# Nanobody swaps against a FeoA-like protein

The target is the ferrous iron transporter FeoA-like domain-containing protein from Bacillota.

Target sequence: MPLTMASPGKEVKVVDIRDCGDIRRRLLDMGLVNGTAVRVISRNASSLLIGVNHTRLVLDFGLAYRILVQ

Starting nanobody, numbered sequentially along the chain: QVQLQESGGGLVQPGGSLRLSCAASGRIDSDLYMSWFRQAPGKEREFVATAVKNYGILFYADSVQGRFTVSRDNAKNTVYLQMNSLKPEDTAVYYCAITRLPRRAESALYWGQGTQVTVSS

Here is the predicted structure of the unmutated complex.
């Protein structure tokens, strides 16, 4: 499912990033590789705050939608 | 060749605020990151924050999320670090770097000279 549909507070794992271009490379540089555990912390009107490997990542919903989790 | 100049450091009381700036001279490849790092006395440099050029992606160390805000002005080739609710543990020299990987100091191609931030009563 897209990361934007994950329940807040629940740990999910990255399965894939649905983009072949520069956005995929940027997200991989941030540690969003397959198998990485992520947790949605909060949402606002336009973006998602997630926890990844002792860091926090703020993503626009359009970017977060491209990240598939299970 | 890129030169980085940090500014905005100083002495502030706990709970106070500072805004750091890092201006880059020269061209920076779009593949690279402008990242903030800090180094407290006797410790290794640690990642603080990155704002990714041309994307709505902000990346923070856990220790500063919610208190620090990173931003970027592409027209001025400048990144900012707004530091709120400062704590004594934030005392460090803050460095701007151009890096291949956003949180990996060892991937840095260029470093600024650093700006001292001291949080003390």
């Amino acid at each position: 499912m897209p990361l934007t549909m994950a329940s807040p507070g629940k740990e999910v794992k990255v399965v894939d990033i649905r983009d072949c271009g520069d956005i995929r490379r940027r997200l991989l540089d941030m540690g969003l590789v397959n198998g990485t555990a992520v947790r949605v912390i909060s949402r606002n009107a336009s973006s998602l705050l997630i926890g990844v490997n002792h860091t926090r990542l703020v993503l626009d919903f359009g970017l977060a939608y491209r990240i598939l989790v299970q | 060749q890129v030169q980085l100049q940090e500014s905005g450091g100083g002495l502030v009381q706990p709970g106070g605020s500072l805004r750091l700036s890092c201006a880059a001279s020269g061209r920076i490849d779009s593949d690279l990151y402008m990242s903030w790092f800090r180094q407290a006395p006797g410790k290794e440099r640690e990642f603080v924050a990155t704002a990714v050029k041309n994307y709505g992606i902000l990346f923070y160390a856990d220790s500063v999320q919610g208190r620090f805000t990173v931003s970027r002005d592409n027209a001025k080739n400048t990144v900012y670090l707004q530091m709120n609710s400062l704590k004594p543990e934030d005392t460090a020299v803050y460095y701007c770097a151009i890096t291949r990987l956003p949180r990996r100091a060892e991937s840095a191609l260029y470093w600024g000279q650093g700006t001292q931030v001291t949080v003390s009563s």

All structures and binding outcomes here are predicted from computer models of the complex, not measured.

## Design 1

Q: The binder's Ile57, in CDR2, rests against target Leu59 and Leu63. What happens with threonine in place of Ile57?

A: The swap is strongly disfavored by the calculation, and the starting design is kept. No reliable binding pose emerges. Threonine is smaller and more polar, so it probably covers the target's leucines poorly.

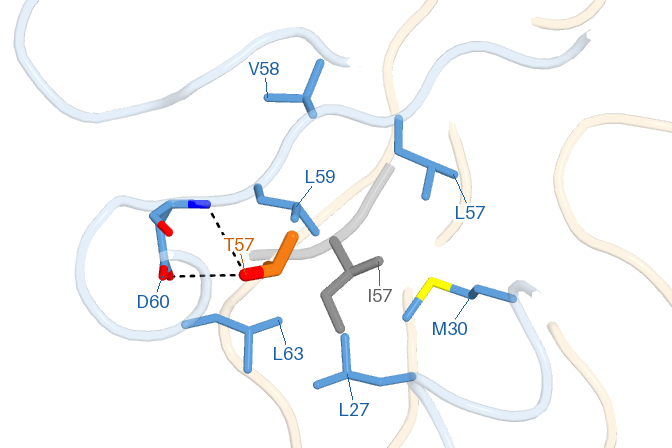
Threonine (orange) in place of Ile57 (gray), with target Leu27, Met30, Leu57, Leu59 and Leu63 among the residues in blue. In every panel, a dashed line is a polar contact in that particular model; a bond that most other predictions lack is treated as absent in the text.

## Design 2

Q: Binder Asp31 forms a salt bridge with target Arg25 and backbone hydrogen bonds to Arg25 and Arg26. Binder Tyr55 hydrogen-bonds to target Asp22 and touches Ile23 and Arg26. How does methionine in place of Asp31 fare, together with leucine in place of Tyr55?

A: The pair scores below the start. Met31 lies against target Asp22 and Arg25, while Leu55 reaches only Arg26. Losing polar bonds to this charged helix is a plausible cause, though neither swap is isolated.

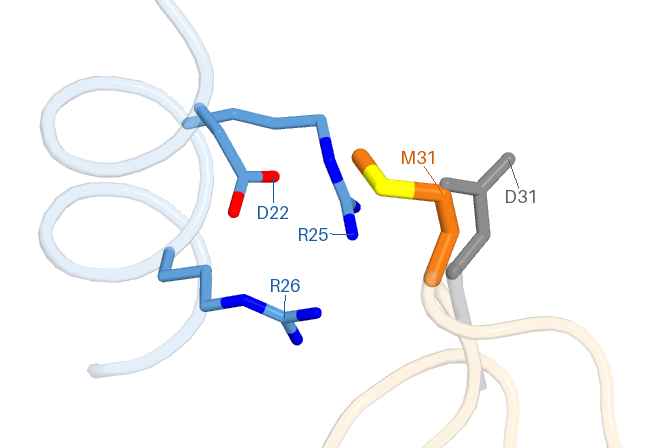
Methionine in place of Asp31, beside target Asp22, Arg25 and Arg26.

## Design 3

Q: Arg103, in the binder's CDR3, only grazes target Gly31, Asn53 and Thr55. What does phenylalanine in place of Arg103 do?

A: It is predicted to be harmful. The ring settles on target Met30, which gains contact with binder Val52 and Ile57 and loses it with Tyr33 and Pro102. The added hydrophobic group may merely redistribute the packing there.

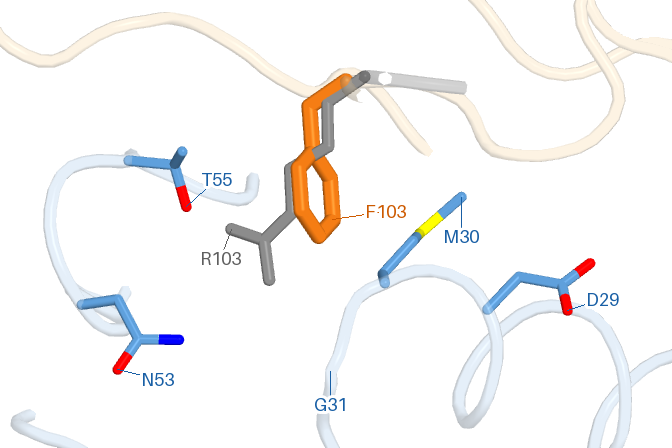
Phenylalanine in place of Arg103, near target Asp29, Met30, Gly31, Asn53 and Thr55.

## Design 4

Q: Binder Phe59 sits against target Met30, Thr55 and Leu57, and binder Leu101 against target Asp29. What follows from arginine in place of Phe59 and phenylalanine in place of Leu101?

A: The result is a large predicted loss, and the binder cannot be placed with confidence. A charge on a mostly nonpolar patch is the likelier culprit, but either swap could contribute.

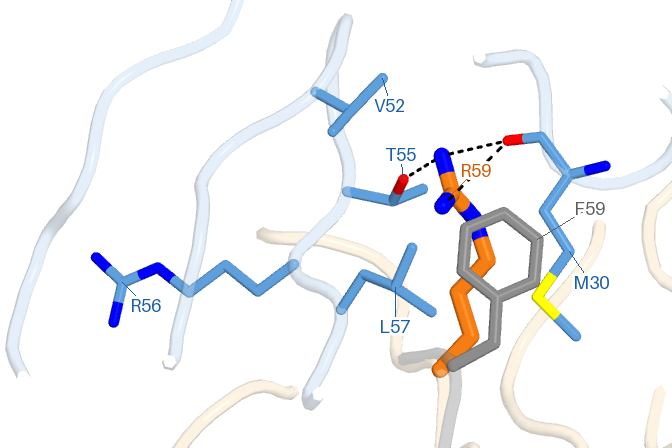
Arginine in place of Phe59, with target Met30, Val52, Thr55, Arg56 and Leu57.

## Design 5

Q: Binder Arg100 makes only glancing contact with target Asp29. How does tyrosine in place of Arg100 compare?

A: It scores far below the start. Tyrosine likewise just brushes Asp29. Elsewhere, target Met30 trades binder Tyr33 for Val52 and Ile57, and binder Asp62 loses its backbone hydrogen bond with target His54. Arginine may supply useful charge or support the loop, but its direct contacts do not explain so large an effect.

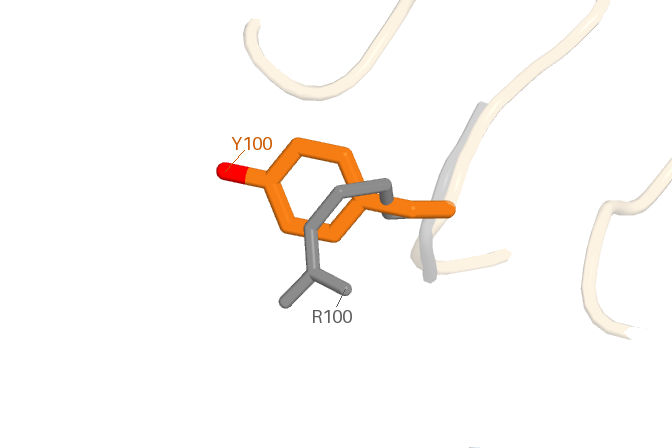
Tyrosine in place of Arg100, with no target residue close enough to draw.

## Design 6

Q: Binder Leu58 lies against Val58 on a target strand, and their backbones are hydrogen-bonded. What is the effect of glycine in place of Leu58?

A: The swap is predicted to be very damaging, leaving no dependable model of the complex. Glycine removes the side chain and loosens the backbone, both of which could undermine strand pairing.

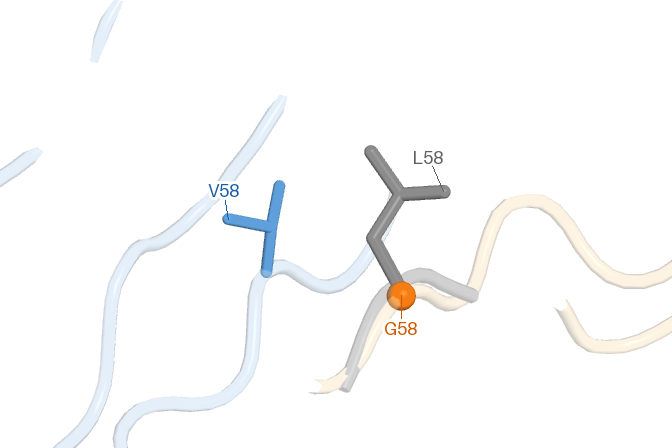
Glycine in place of Leu58, opposite target Val58.

## Design 7

Q: At the same contact with target Val58, what about methionine in place of Leu58?

A: This is a predicted loss, so the start remains the best design so far. Methionine keeps both the backbone bond and the packing, while target Met30 again shifts from binder Tyr33 to Val52 and Ile57. Leucine's less flexible side chain may fit Val58 better.

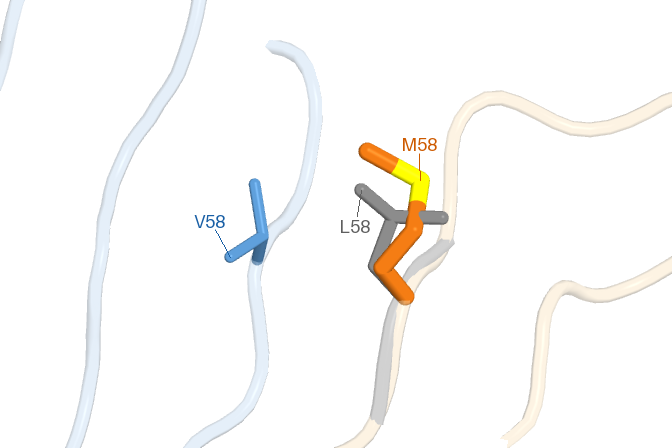
Methionine in place of Leu58, opposite target Val58.

## Design 8

Q: Gly56, in the binder's CDR2, shares a backbone hydrogen bond with target Asp60. What happens with asparagine in place of Gly56?

A: The calculation favors it, and Asn56 is carried forward. The bond between the backbones gives way to another hydrogen bond with Asp60, along with new packing against it. An amide can donate a hydrogen bond to an acidic neighbor, which may explain the gain.

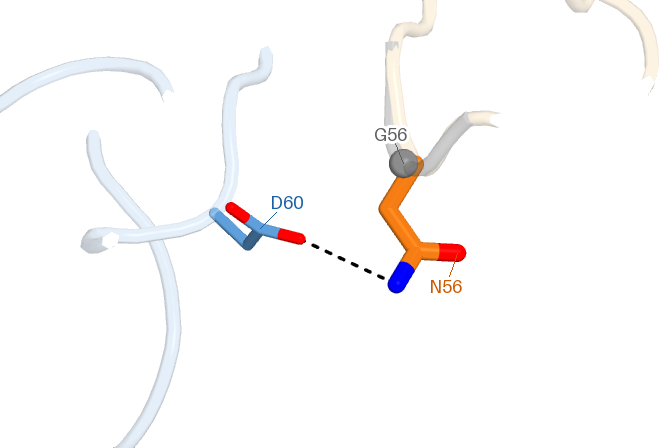
Asparagine in place of Gly56, beside target Asp60.

## Design 9

Q: Tyr33, in the binder's CDR1, hydrogen-bonds to target Arg26 and Asp29 and lies against both, as well as Met30. How does glutamine in place of Tyr33 fare?

A: It scores far below the best design so far and yields no trustworthy pose. Glutamine can form hydrogen bonds, but probably lacks the reach and broad, rigid surface that tyrosine offers this helix.

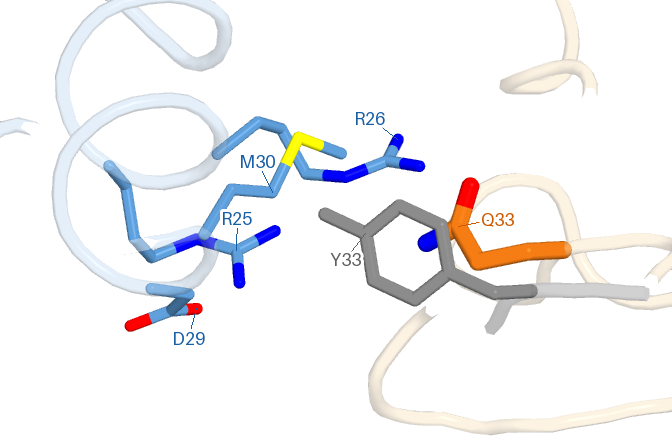
Glutamine in place of Tyr33, with target Arg25, Arg26, Asp29 and Met30.

## Design 10

Q: In the binder's CDR3, Thr99 has no consistent target contact and Arg103 just skims target Thr55. What comes of alanine in place of Thr99 and serine in place of Arg103?

A: The pair is predicted to be advantageous, and both join Asn56 in the best design so far. Neither new residue steadily touches the target. Target Met30 moves from binder Tyr33 and Pro102 to Val52 and Ile57, but similar shifts occur in disfavored designs, so the contacts do not explain the gain. An effect on loop shape is possible, and neither swap can be credited alone.

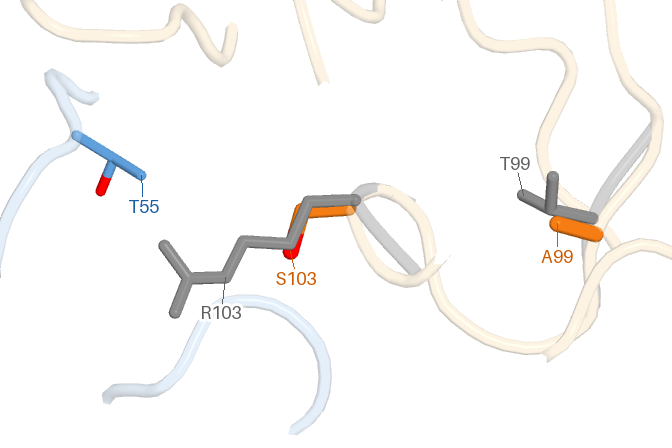
Serine in place of Arg103 and alanine in place of Thr99, with target Thr55.

## Design 11

Q: Binder Phe59 covers target Met30, Thr55 and Leu57. What does proline in place of Phe59 do?

A: It is heavily disfavored by the calculation. Proline still touches Met30 and Leu57 but misses Thr55, and binder Asp62 loses its hydrogen bond and packing with that threonine too. The small ring probably underfills the site and may distort the binder's strand.

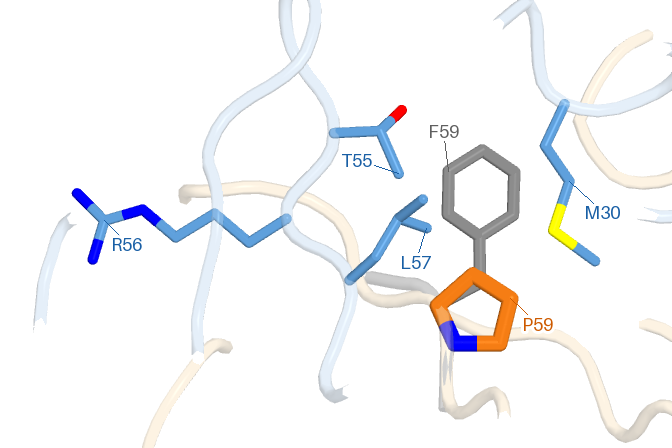
Proline in place of Phe59, with target Met30, Thr55, Arg56 and Leu57.

## Design 12

Q: Binder Leu58 meets target Val58 through backbone bonding and packing. How does isoleucine in place of Leu58 compare?

A: It scores below the best design so far, although both interactions survive and binder Phe47 gains contact with target Thr55. The contacts offer no clear cause. As with methionine, side-chain shape seems to matter beyond hydrophobicity.

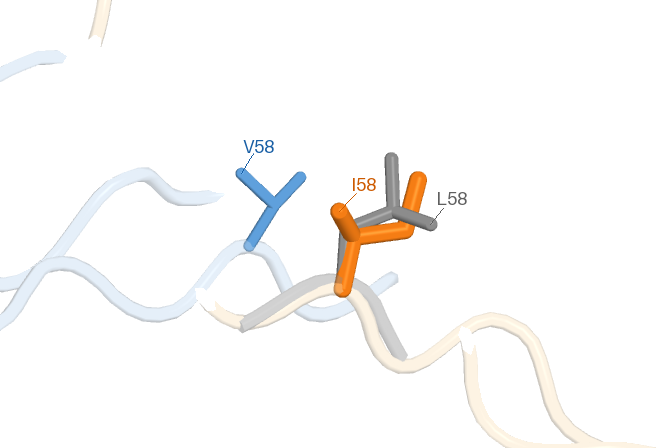
Isoleucine in place of Leu58, opposite target Val58.

## Design 13

Q: Binder Tyr33 hydrogen-bonds to target Arg26 and Asp29, and binder Arg100 lightly touches that aspartate. What results from proline in place of Tyr33 and asparagine in place of Arg100?

A: A large predicted loss follows, with no convincing arrangement of the two proteins. Proline cannot reproduce tyrosine's hydrogen bonds. Both positions are sensitive to single swaps, however, so the blame cannot be divided.

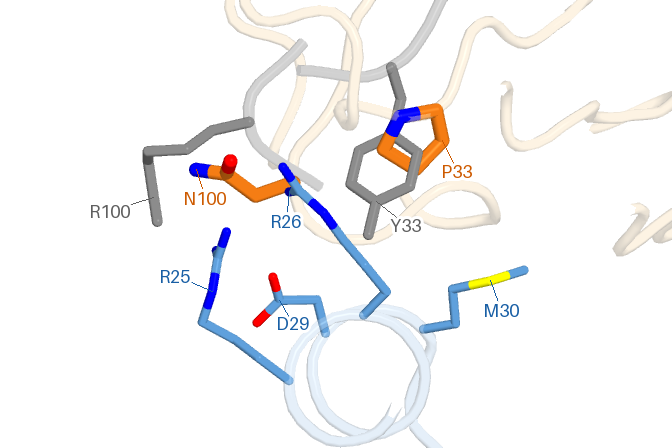
Proline in place of Tyr33 and asparagine in place of Arg100, with target Arg25, Arg26, Asp29 and Met30.

## Design 14

Q: Binder Asp31 now rests on target Arg25 and makes a backbone hydrogen bond to Arg26. What happens with serine in place of Asp31?

A: The swap is predicted to be tolerated, with essentially no change, so Asp31 stays. Serine keeps the bond to Arg26 and gives up the packing on Arg25. The acidic side chain appears dispensable in this design.

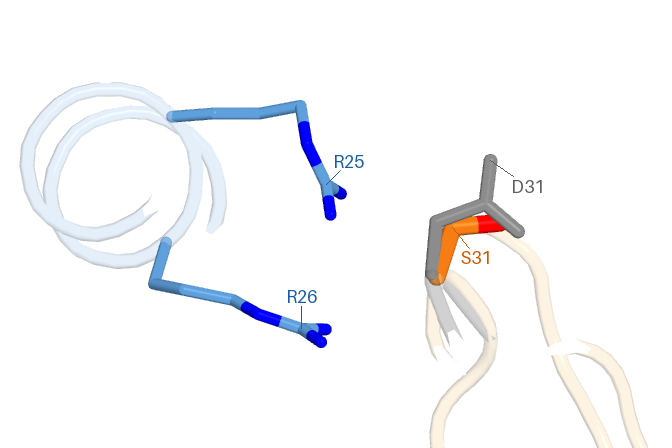
Serine in place of Asp31, beside target Arg25 and Arg26.

## Design 15

Q: The ring of binder Phe59 contacts target Met30, Thr55 and Leu57. How does aspartate in place of Phe59 fare?

A: It is predicted to be severely harmful, and the model finds no credible pose. Aspartate likely pays twice, by removing a broad nonpolar surface and by putting a charge against methionine and leucine.

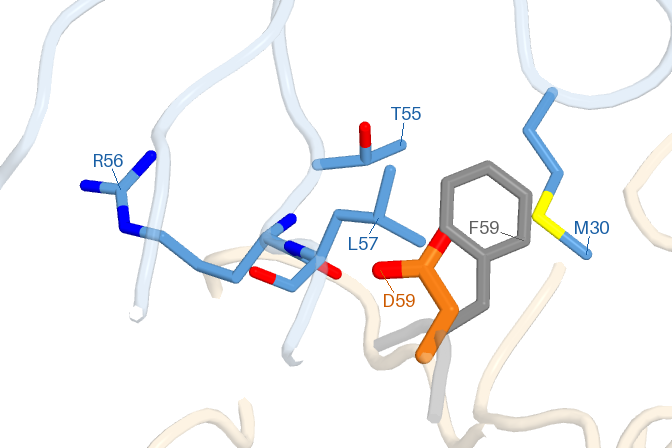
Aspartate in place of Phe59, laid onto the earlier design's pose, with target Met30, Thr55, Arg56 and Leu57.

## Design 16

Q: Binder Leu58 pairs with target Val58, and binder Pro102 leans on target Asp29. What is the effect of asparagine in place of Leu58 and isoleucine in place of Pro102?

A: The calculation strongly disfavors the pair and leaves the binder's placement uncertain. Polar asparagine is probably a poor partner for valine, and removing proline may loosen CDR3, but the two effects are not separated.

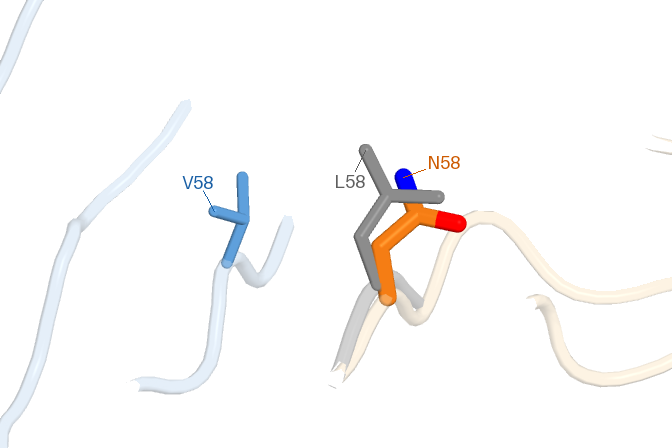
Asparagine in place of Leu58, opposite target Val58.

## Design 17

Q: Binder Tyr33 bonds to and lies against target Arg26 and Asp29, and binder Leu101 also touches that aspartate. What about histidine in place of Tyr33 with lysine in place of Leu101?

A: Together they bring a predicted loss. Lys101 adds a salt bridge with target Asp29, and His33 keeps a hydrogen bond to it. Target Arg26, however, loses its contacts with position 33 and its backbone bond from binder Asp31. Those losses may outweigh the new charge pair, though lysine is not tested alone.

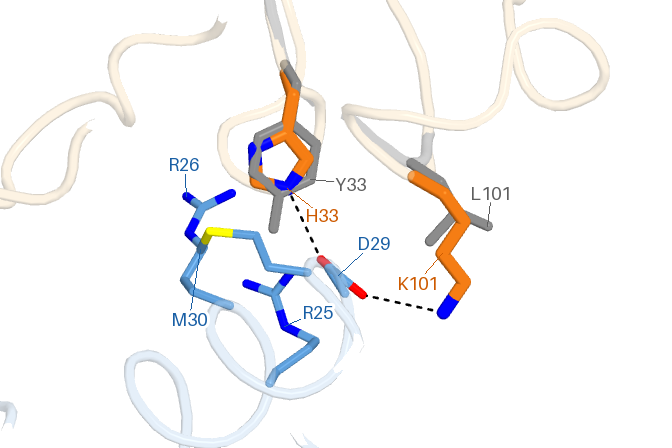
Histidine in place of Tyr33 and lysine in place of Leu101, with target Arg25, Arg26, Asp29 and Met30.

## Design 18

Q: Binder Ile57 now touches target Met30 as well as Leu59 and Leu63. With Asn56, Ala99 and Ser103 in the binder, what does threonine in place of Ile57 do?

A: It scores below the best design so far. Threonine touches target Met30 and Leu57 but leaves Leu59 and Leu63. Target Arg26 loses its bond from binder Asp31 and its packing with Tyr55, and binder Asn56 no longer hydrogen-bonds to target Asp60. The predicted loss is milder than in Design 1, perhaps because the retained swaps steady the complex.

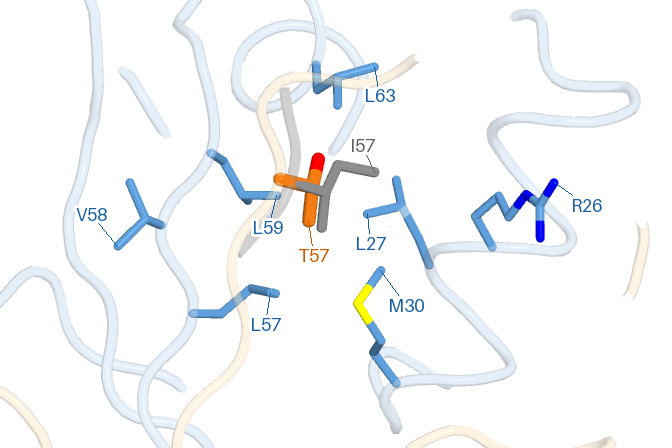
Threonine in place of Ile57, with target Arg26, Leu27, Met30, Leu57, Val58, Leu59 and Leu63.

## The best design overall

Design 10 is the best and scores far above the start, with a confidently modeled interface. It carries asparagine in place of Gly56, alanine in place of Thr99 and serine in place of Arg103.

Final sequence: QVQLQESGGGLVQPGGSLRLSCAASGRIDSDLYMSWFRQAPGKEREFVATAVKNYNILFYADSVQGRFTVSRDNAKNTVYLQMNSLKPEDTAVYYCAIARLPSRAESALYWGQGTQVTVSS

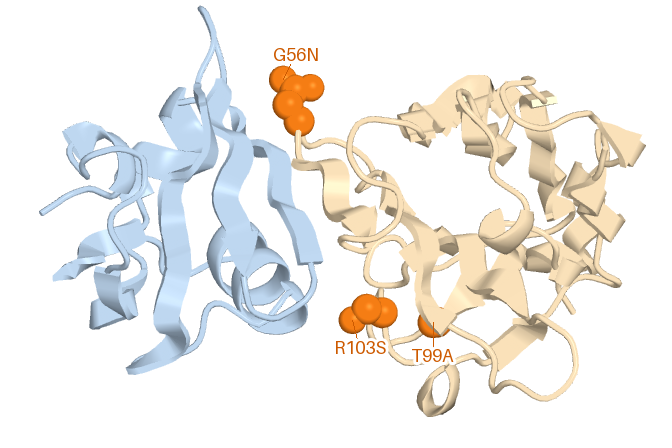
The whole final complex, with the target in pale blue, the binder in pale orange and the changed side chains as orange spheres.

## What this target wants from a binder

The predictions favor a binder that pairs its backbone with the target's strand and covers the neighboring nonpolar surface. That means isoleucine at binder position 57 against target Met30, Leu59 and Leu63, leucine at 58 against Val58, and phenylalanine at 59 against Met30, Thr55 and Leu57. Asparagine is preferred to glycine at 56, facing target Asp60. The binder's framework residues Tyr60, Asp62 and Gln65 extend the modeled interface around target Arg56, but no swap tests them.

On the target's helix, the predictions favor binder Tyr33 bridging Arg26 and Asp29. Binder Tyr55, bonded to target Asp22, may matter too, while position 31 accepts aspartate or serine. In CDR3, Ala99 and Ser103 are favored as a pair, and arginine is strongly preferred to tyrosine at 100 despite scant contact.

The calculation disfavors small, polar or charged replacements at binder positions 57 to 59, proline at 59, shorter side chains at 33 and phenylalanine at 103. Even methionine or isoleucine at 58 brings a predicted loss, so keeping the same contacts does not guarantee the same predicted binding.